Mutating a minibinder against a Solibacillus CC/Se motif protein

The target is a CC/Se motif family (seleno)protein from Solibacillus, or possibly one domain of it.

Target sequence: MHIELDANTKQWIQSKGKPVSVKMIQVTACCAPPVQECMTHFGKPRDLHNYAEFKIDNSAIFVEKYLLRHEKMILKLTGIGIFKTITARFS

Starting binder sequence: SEFERLLEELAGDDPEYKEMARTIIKLVEQARKEDGEEAARALAQISVQILKLTKGEGPDPEDVLAFIYRRGKKVLRQIREQRRKLNQ

Backbone model:
Amino acid sequence: MHIELDANTKQWIQSKGKPVSVKMIQVTACCAPPVQECMTHFGKPRDLHNYAEFKIDNSAIFVEKYLLRHEKMILKLTGIGIFKTITARFS
Amino acid sequence: SEFERLLEELAGDDPEYKEMARTIIKLVEQARKEDGEEAARALAQISVQILKLTKGEGPDPEDVLAFIYRRGKKVLRQIREQRRKLNQ
């Protein structure tokens, strides 16, 4: 898997001083079909054996093994204020 | 309400989760004012579901809240789009 991120996102991750974890979760709501969506968070995952570790400069990125079926992951910083977050897209 | 009670039960005694719960309640009430009861119910449902899936699993409350907010905006957008189609 190849991981892409811009300088802004890289700086944000480095400023946190923590690893980044990416996993798939399934979410449902009334009035909408079920959606699988990637959740990204800072910190190591609890079940490390289900993740692959990648290094980007001095930062570790853990990706859930199911997601490795994709060739590329794109990480991007989005949002503002307390809702600022890293999003993951795959191709 | 039943949603607020459930959310506070899921938050437990952790101050960060309690603050997150209060923020989610405000987001749901704003959705009710701007987009109606259906929108508020949808946002409440995804908030509880995400909290159940993530508490104790690694993510901090800050990351959980950001994800709920992002997913919630998408659901509200879908509801607004459905309403525009019905008005055509």

Every structure and every effect on binding described here comes from computation, not experiment.

Q: Is any binding penalty predicted for G56M+D63Q in the binder?

A: Yes, a penalty. Met56 keeps glycine's backbone hydrogen bond to target Arg46. In helix 4, Gln63 trades aspartate's hydrogen bond to the target Phe42 backbone for one to target Thr85, while binder Pro59 leaves target Met39 and His41. That loosened packing may explain the cost.

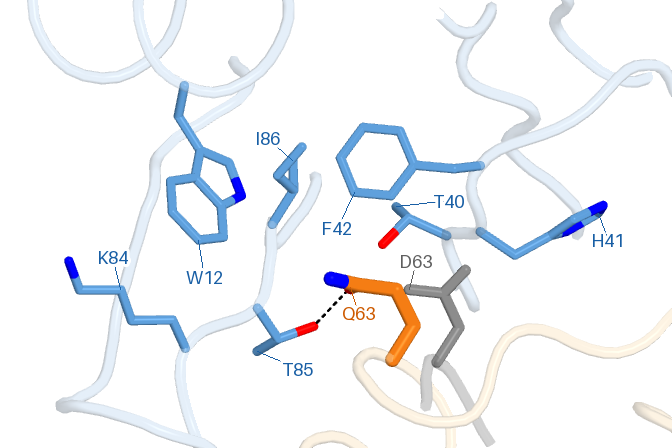
D63Q near target His41, Phe42 and Thr85, with the old side chain gray, the new one orange and target residues blue. Only one of the repeated predictions is pictured each time, with dashes for its possible hydrogen bonds; some don't hold up in repeat predictions, and the text doesn't count them.

Q: Does D63F+Y69V disrupt the modelled association with the target?

A: Yes, association is disrupted. Val69 touches target Phe83 as tyrosine did. Phe63 packs broadly against the target, including His41 and Thr85, but its ring cannot replace aspartate's hydrogen bond, and the binder shifts. That bond may matter more than added bulk.

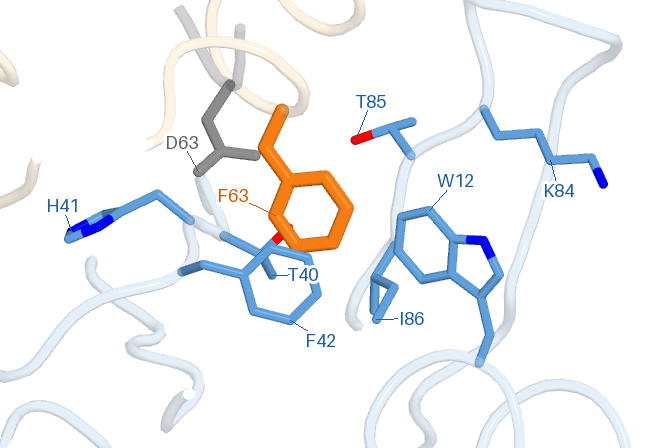
D63F beside target Thr40, His41, Phe42, Thr85 and Ile86.

Q: Going by the prediction, would you keep or drop Y69M+R71Q?

A: Keep it; computed binding improves, and this variant becomes the parent sequence. In helix 4, Met69 loses tyrosine's contact with target Phe83, and Gln71 packs against target Val35 and Glu37 without arginine's salt bridge. Those losses don't explain a gain, but new contacts elsewhere might: binder Glu57 forms a backbone hydrogen bond with target Arg46, and binder Gln78 reaches target Pro33.

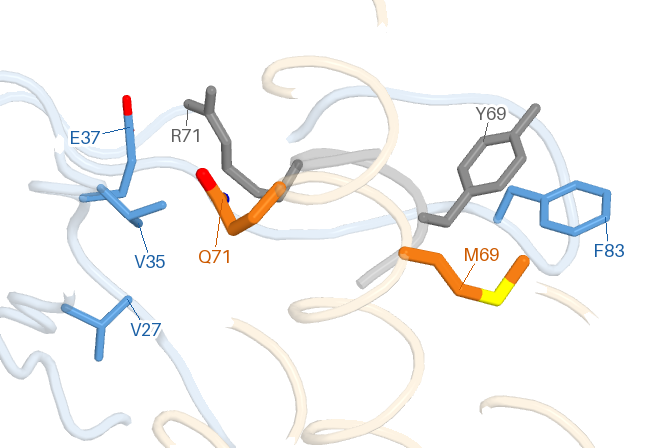
R71Q and Y69M with target Val35, Glu37 and Phe83.

Q: How does I46T+P59I+L65F compare with the parent sequence in predicted affinity?

A: It falls far short. Ile59 covers target Met39 and His41 as proline did, and position 65 stays clear of the target. In helix 3, Ile46 rested on target Val27, which the smaller, more polar Thr46 only grazes. Lost hydrophobic packing is a plausible cause, though no mutation is isolated.

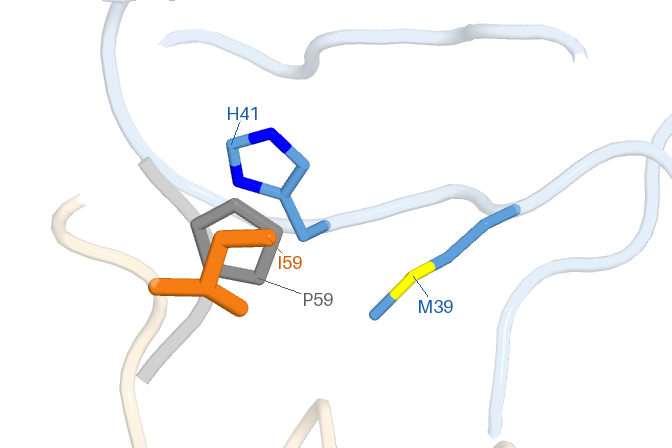
P59I against target Met39 and His41.

Q: How does Q45E+L53E change predicted affinity?

A: It probably lowers it. Both mutations lie in helix 3. Glu45 preserves glutamine's packing and hydrogen bond at target Cys30. Leu53 lay at the edge of contact with target Ile25 and Val27, and a charge may be unwelcome so near those hydrophobic side chains.

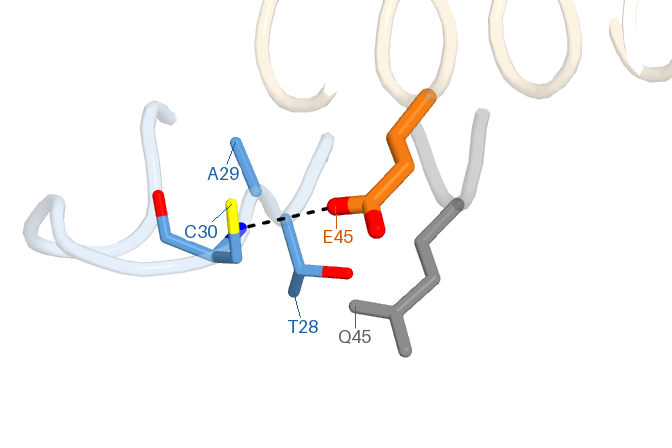
Q45E beside target Thr28, Ala29 and Cys30.

Q: What does L53E+P59I+D60E do to the computed strength of the complex?

A: It weakens it greatly. Ile59 retains proline's contacts, and neither acid at loop position 60 holds the target steadily. Glu53 again sits near target Ile25, and the backbone bond from binder Glu57 to target Arg46 disappears. Suspicion of L53E grows, without proof.

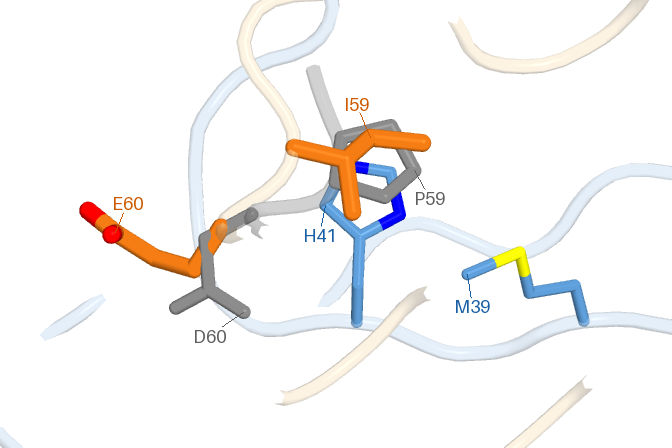
P59I and D60E near target Met39 and His41.

Q: Is any binding penalty expected from Q45E+L65F+Q71A?

A: None; the prediction is a bonus, and the parent sequence takes on all these mutations. Glu45 still bonds to the target Cys30 backbone, Phe65 now brushes target Phe83, and Ala71 gives up most of glutamine's packing. The gain may come from helix 2, where binder Glu19 and Met20 engage target Ile82, with Met20 also covering target Phe83. Q45E is tolerable here, which again casts doubt on L53E.

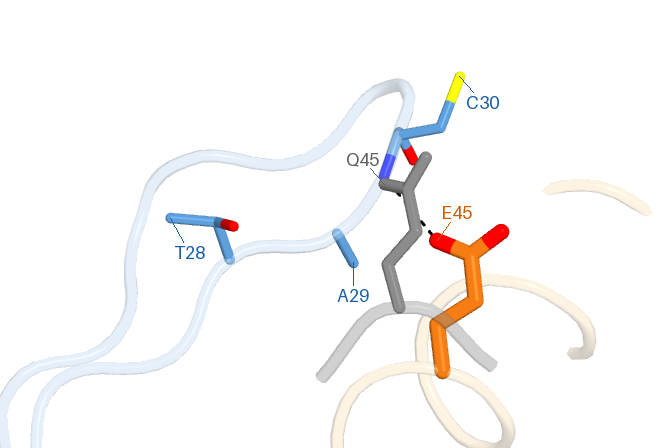
Q45E with target Thr28, Ala29 and Cys30.

Q: Is Y17R+T23E+K26R predicted to disrupt association?

A: No, association is essentially unaffected, and the parent sequence stands. Of these helix 2 positions, 17 and 26 have no lasting target contact before or after, and Glu23 leans on target Phe83 as threonine did.

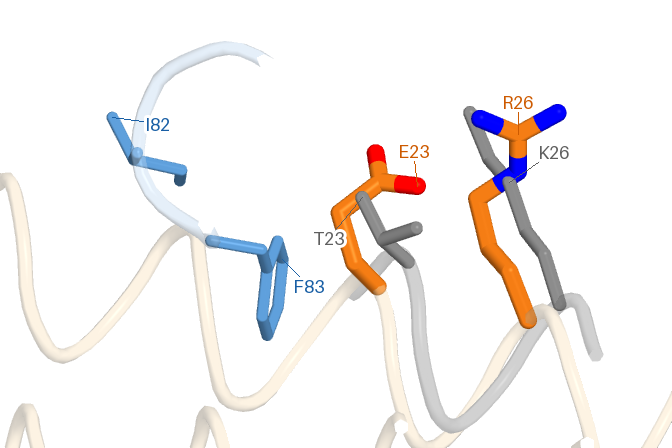
T23E and K26R near target Ile82 and Phe83.

Q: On the modelling, would you keep or drop D60S+F67Y+R70I?

A: Drop it; predicted binding suffers badly. Ser60 loses the salt bridge that Asp60 makes in this parent to target Lys18, and Ile70 loses arginine's to target Glu37. In helix 4, Tyr67 gains hydrogen bonds to the target backbone but abandons phenylalanine's packing on target Ile25 and Glu37. The new bonds apparently cannot repay these losses.

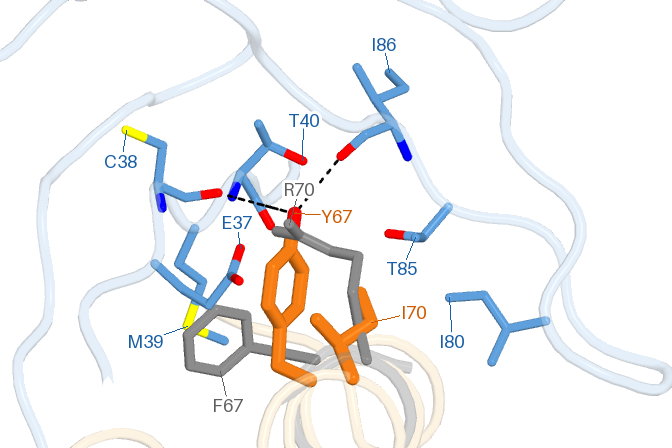
F67Y and R70I among target Glu37, Cys38, Met39, Thr40, Ile80 and Ile86.

Q: How does the computed affinity of T23E+K55A+P59I compare with that of the parent sequence?

A: It outperforms the parent sequence and replaces it. The contacts don't show why: Glu23 still meets target Phe83, loop position 55 stays free, and Ile59 still covers target Met39 and His41. Isoleucine may fill that patch better than proline, but it also appeared in losing variants, so the credit belongs to the combination.

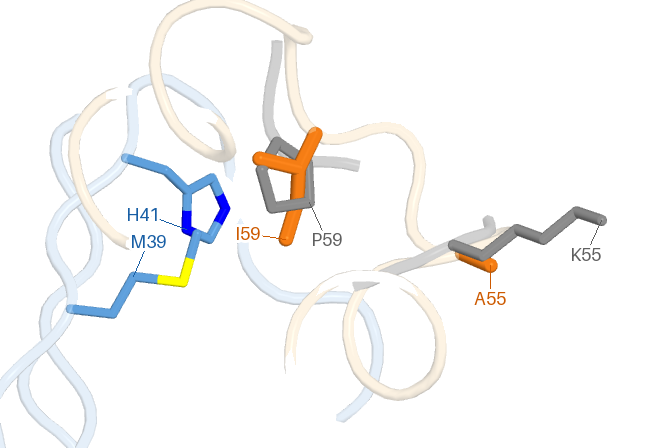
P59I and K55A near target Met39 and His41.

Q: How is E57H+F65M expected to change affinity?

A: It probably lowers it sharply. Glu57 in the binder loop forms a salt bridge with target Arg46, whereas the largely neutral His57 only rests against it. Met65 packs on target Phe83 more than phenylalanine did, but binder Met20 loses that residue and target Ile82. Both the charge pair and the helix 2 packing could matter.

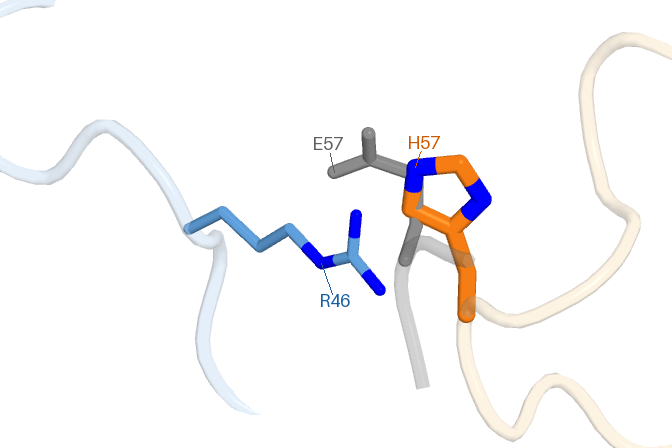
E57H beside target Arg46.

Q: What does Q49L+G58Q+F67H do to the modelled strength of the complex?

A: It weakens it severely. In helix 3, Leu49 stays on target Val27 but cannot make glutamine's hydrogen bond to the target Thr28 backbone. Loop position 58 is marginal either way. His67 keeps target Met39 and bonds to the target Thr40 backbone, yet leaves target Ile25, Glu37 and Cys38. A polar ring seems ill suited to this surface.

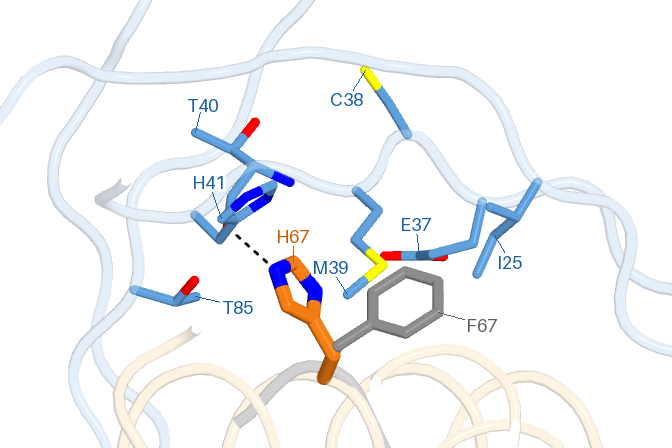
F67H with target Ile25, Glu37, Cys38, Met39 and Thr40.

Q: Any predicted binding penalty from E57A+K74R+Q78F?

A: Yes, a heavy one. Ala57 loses target Arg46 altogether. In helix 4, Arg74 preserves lysine's bonds to target Gln36 and Glu37, while Phe78 spreads over target Cys31, Ala32 and Pro33 but sacrifices glutamine's hydrogen bond to the target Pro34 backbone. Extra packing appears not to make up for the missing polar links.

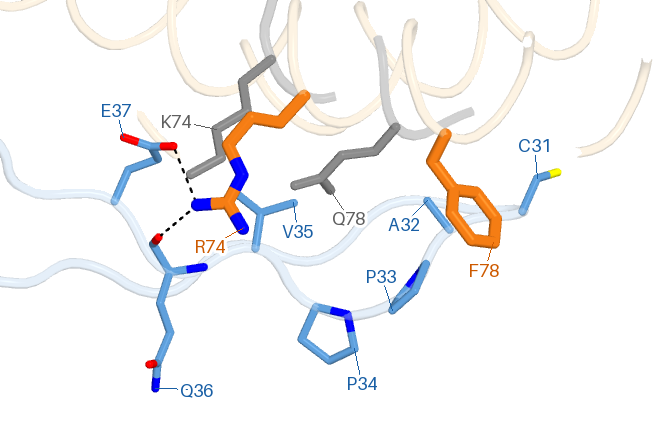
K74R and Q78F along target Cys31 through Glu37.

Q: Does Q49L+F67A+Q78I disrupt association in the model?

A: Yes, it is strongly disrupted. Leu49 and Ile78 keep some packing but forfeit the glutamines' hydrogen bonds to the target backbone. Ala67 reaches only target Met39, uncovering the rest of phenylalanine's footprint. Any of these losses could contribute.

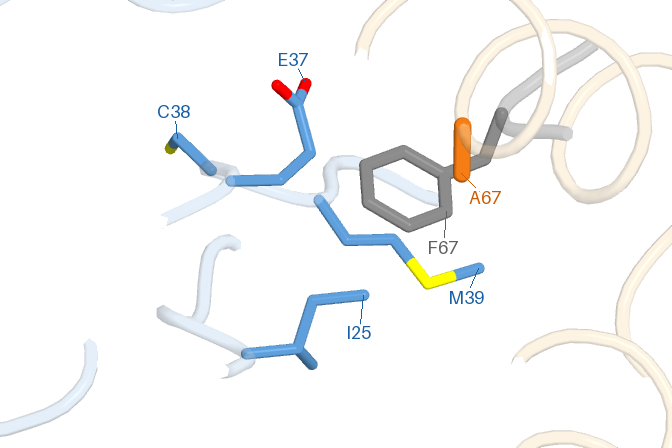
F67A facing target Ile25, Glu37, Cys38 and Met39.

Q: Would the prediction have you keep or drop E57K+Q82Y?

A: Drop it; computed binding suffers. Lys57 replaces the salt bridge with a like charge that hardly meets target Arg46. Near the end of helix 4, Tyr82 loses glutamine's contact with target Pro33. Every replacement of Glu57 so far is consistent with a preference for an acid there, although none comes alone.

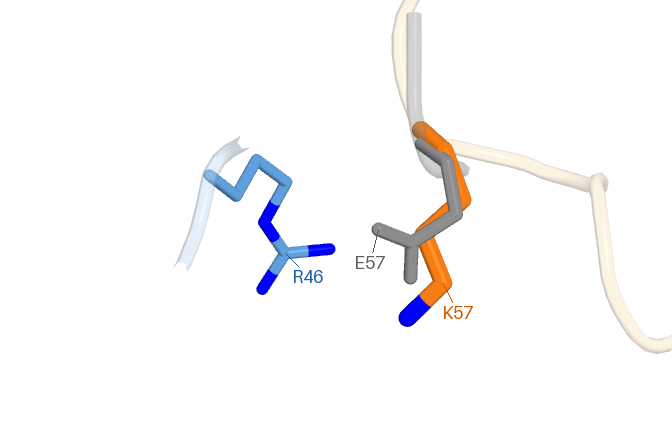
E57K near target Arg46.

Q: How does E23A+F65Y+I79V measure up to the parent sequence in expected affinity?

A: It falls well short. Tyr65 skims target Phe83 just as phenylalanine did. The shorter Ala23 no longer reaches that ring, and Val79 in helix 4 loses isoleucine's contact with target Ala32. Trimming both ends of the interface may be the cost.

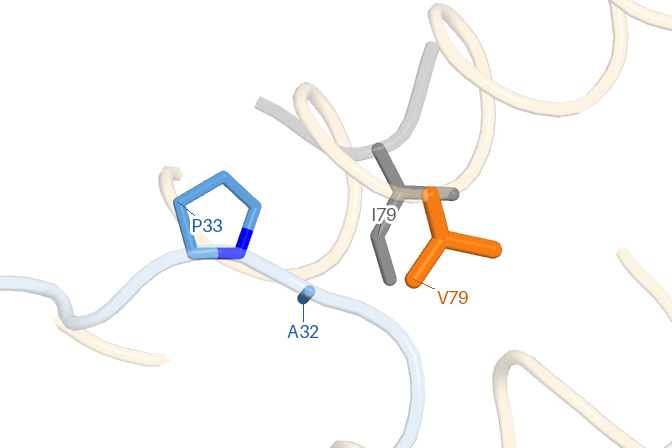
I79V near target Ala32 and Pro33.

Q: How does M20F+E38K+F67M change computed affinity?

A: It probably lowers it a great deal. Phe20 retains methionine's contacts with target Ile82 and Phe83, and position 38 in helix 3 is only faintly in touch with target Cys31 with either charge. Met67 holds target Met39 alone, suggesting that hydrophobicity without phenylalanine's broad ring is not enough.

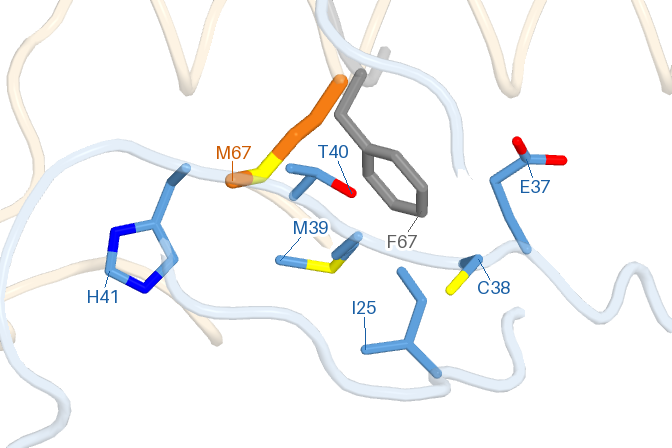
F67M with target Ile25, Glu37, Cys38 and Met39.

Q: What is E23T+I59P+F65L predicted to do to the strength of the complex?

A: It weakens it markedly. These mutations restore starting residues. Pro59 touches the same target residues as isoleucine, but Thr23 and Leu65 lose touch with target Phe83, and binder Glu16, Glu19 and Met20 leave target Ile82. The replaced residues may together help seat helix 2.

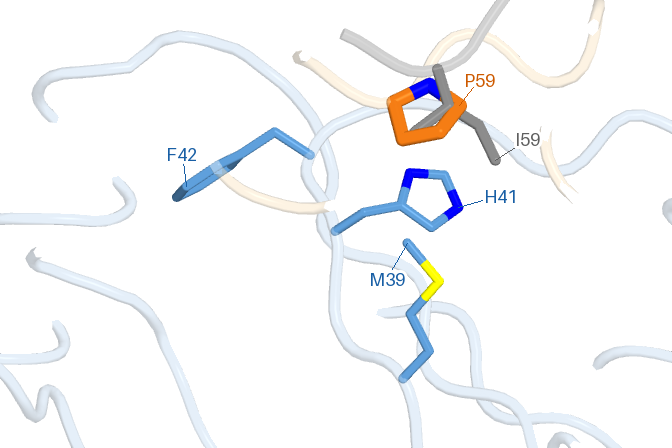
I59P beside target Met39, His41 and Phe42.

The best design overall is the parent sequence established by T23E+K55A+P59I. It differs from the start by T23E+Q45E+K55A+P59I+L65F+Y69M+R71A and is predicted to bind far better, with a confidently modelled interface.

Final binder sequence: SEFERLLEELAGDDPEYKEMAREIIKLVEQARKEDGEEAARALAEISVQILKLTAGEGIDPEDVFAFIMRAGKKVLRQIREQRRKLNQ

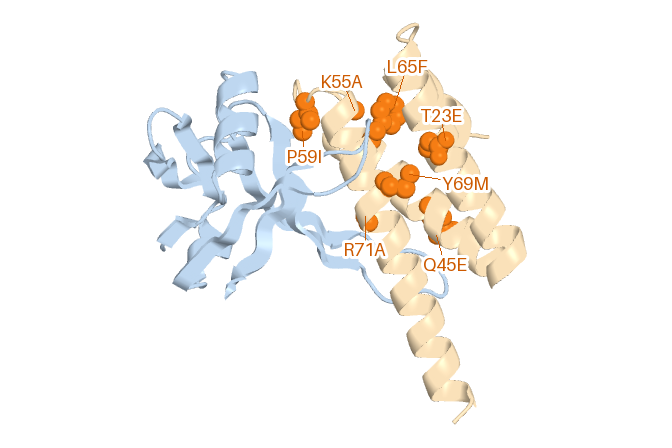
The final complex, with the target pale blue, the binder pale orange and side chains that differ from the start as orange spheres.

The predictions favor a binder that covers this target's hydrophobic patches, though every preference is inferred from combined mutations. Binder Phe67 lies across the target strands at Ile25 and Glu37 to Met39, binder Ile46 covers target Val27, and binder Ile59 sits on target Met39 and His41. Binder Met20, Glu23 and Met69 gather around target Ile82 and Phe83, with binder Phe65 nearby, while binder Ile79 reaches target Ala32.

Around that packing, the predictions favor complementary charges: acids at binder positions 57 and 60 for target Arg46 and Lys18, and bases at 70 and 74 for target Glu37. They also favor side chains that hydrogen-bond to the target backbone, namely binder Glu45, Gln49, Asp63 and Gln78. The changes to avoid are replacing Phe67, charging position 53, shortening side chains that just reach the target, and trading salt bridges or hydrogen bonds for hydrophobic bulk.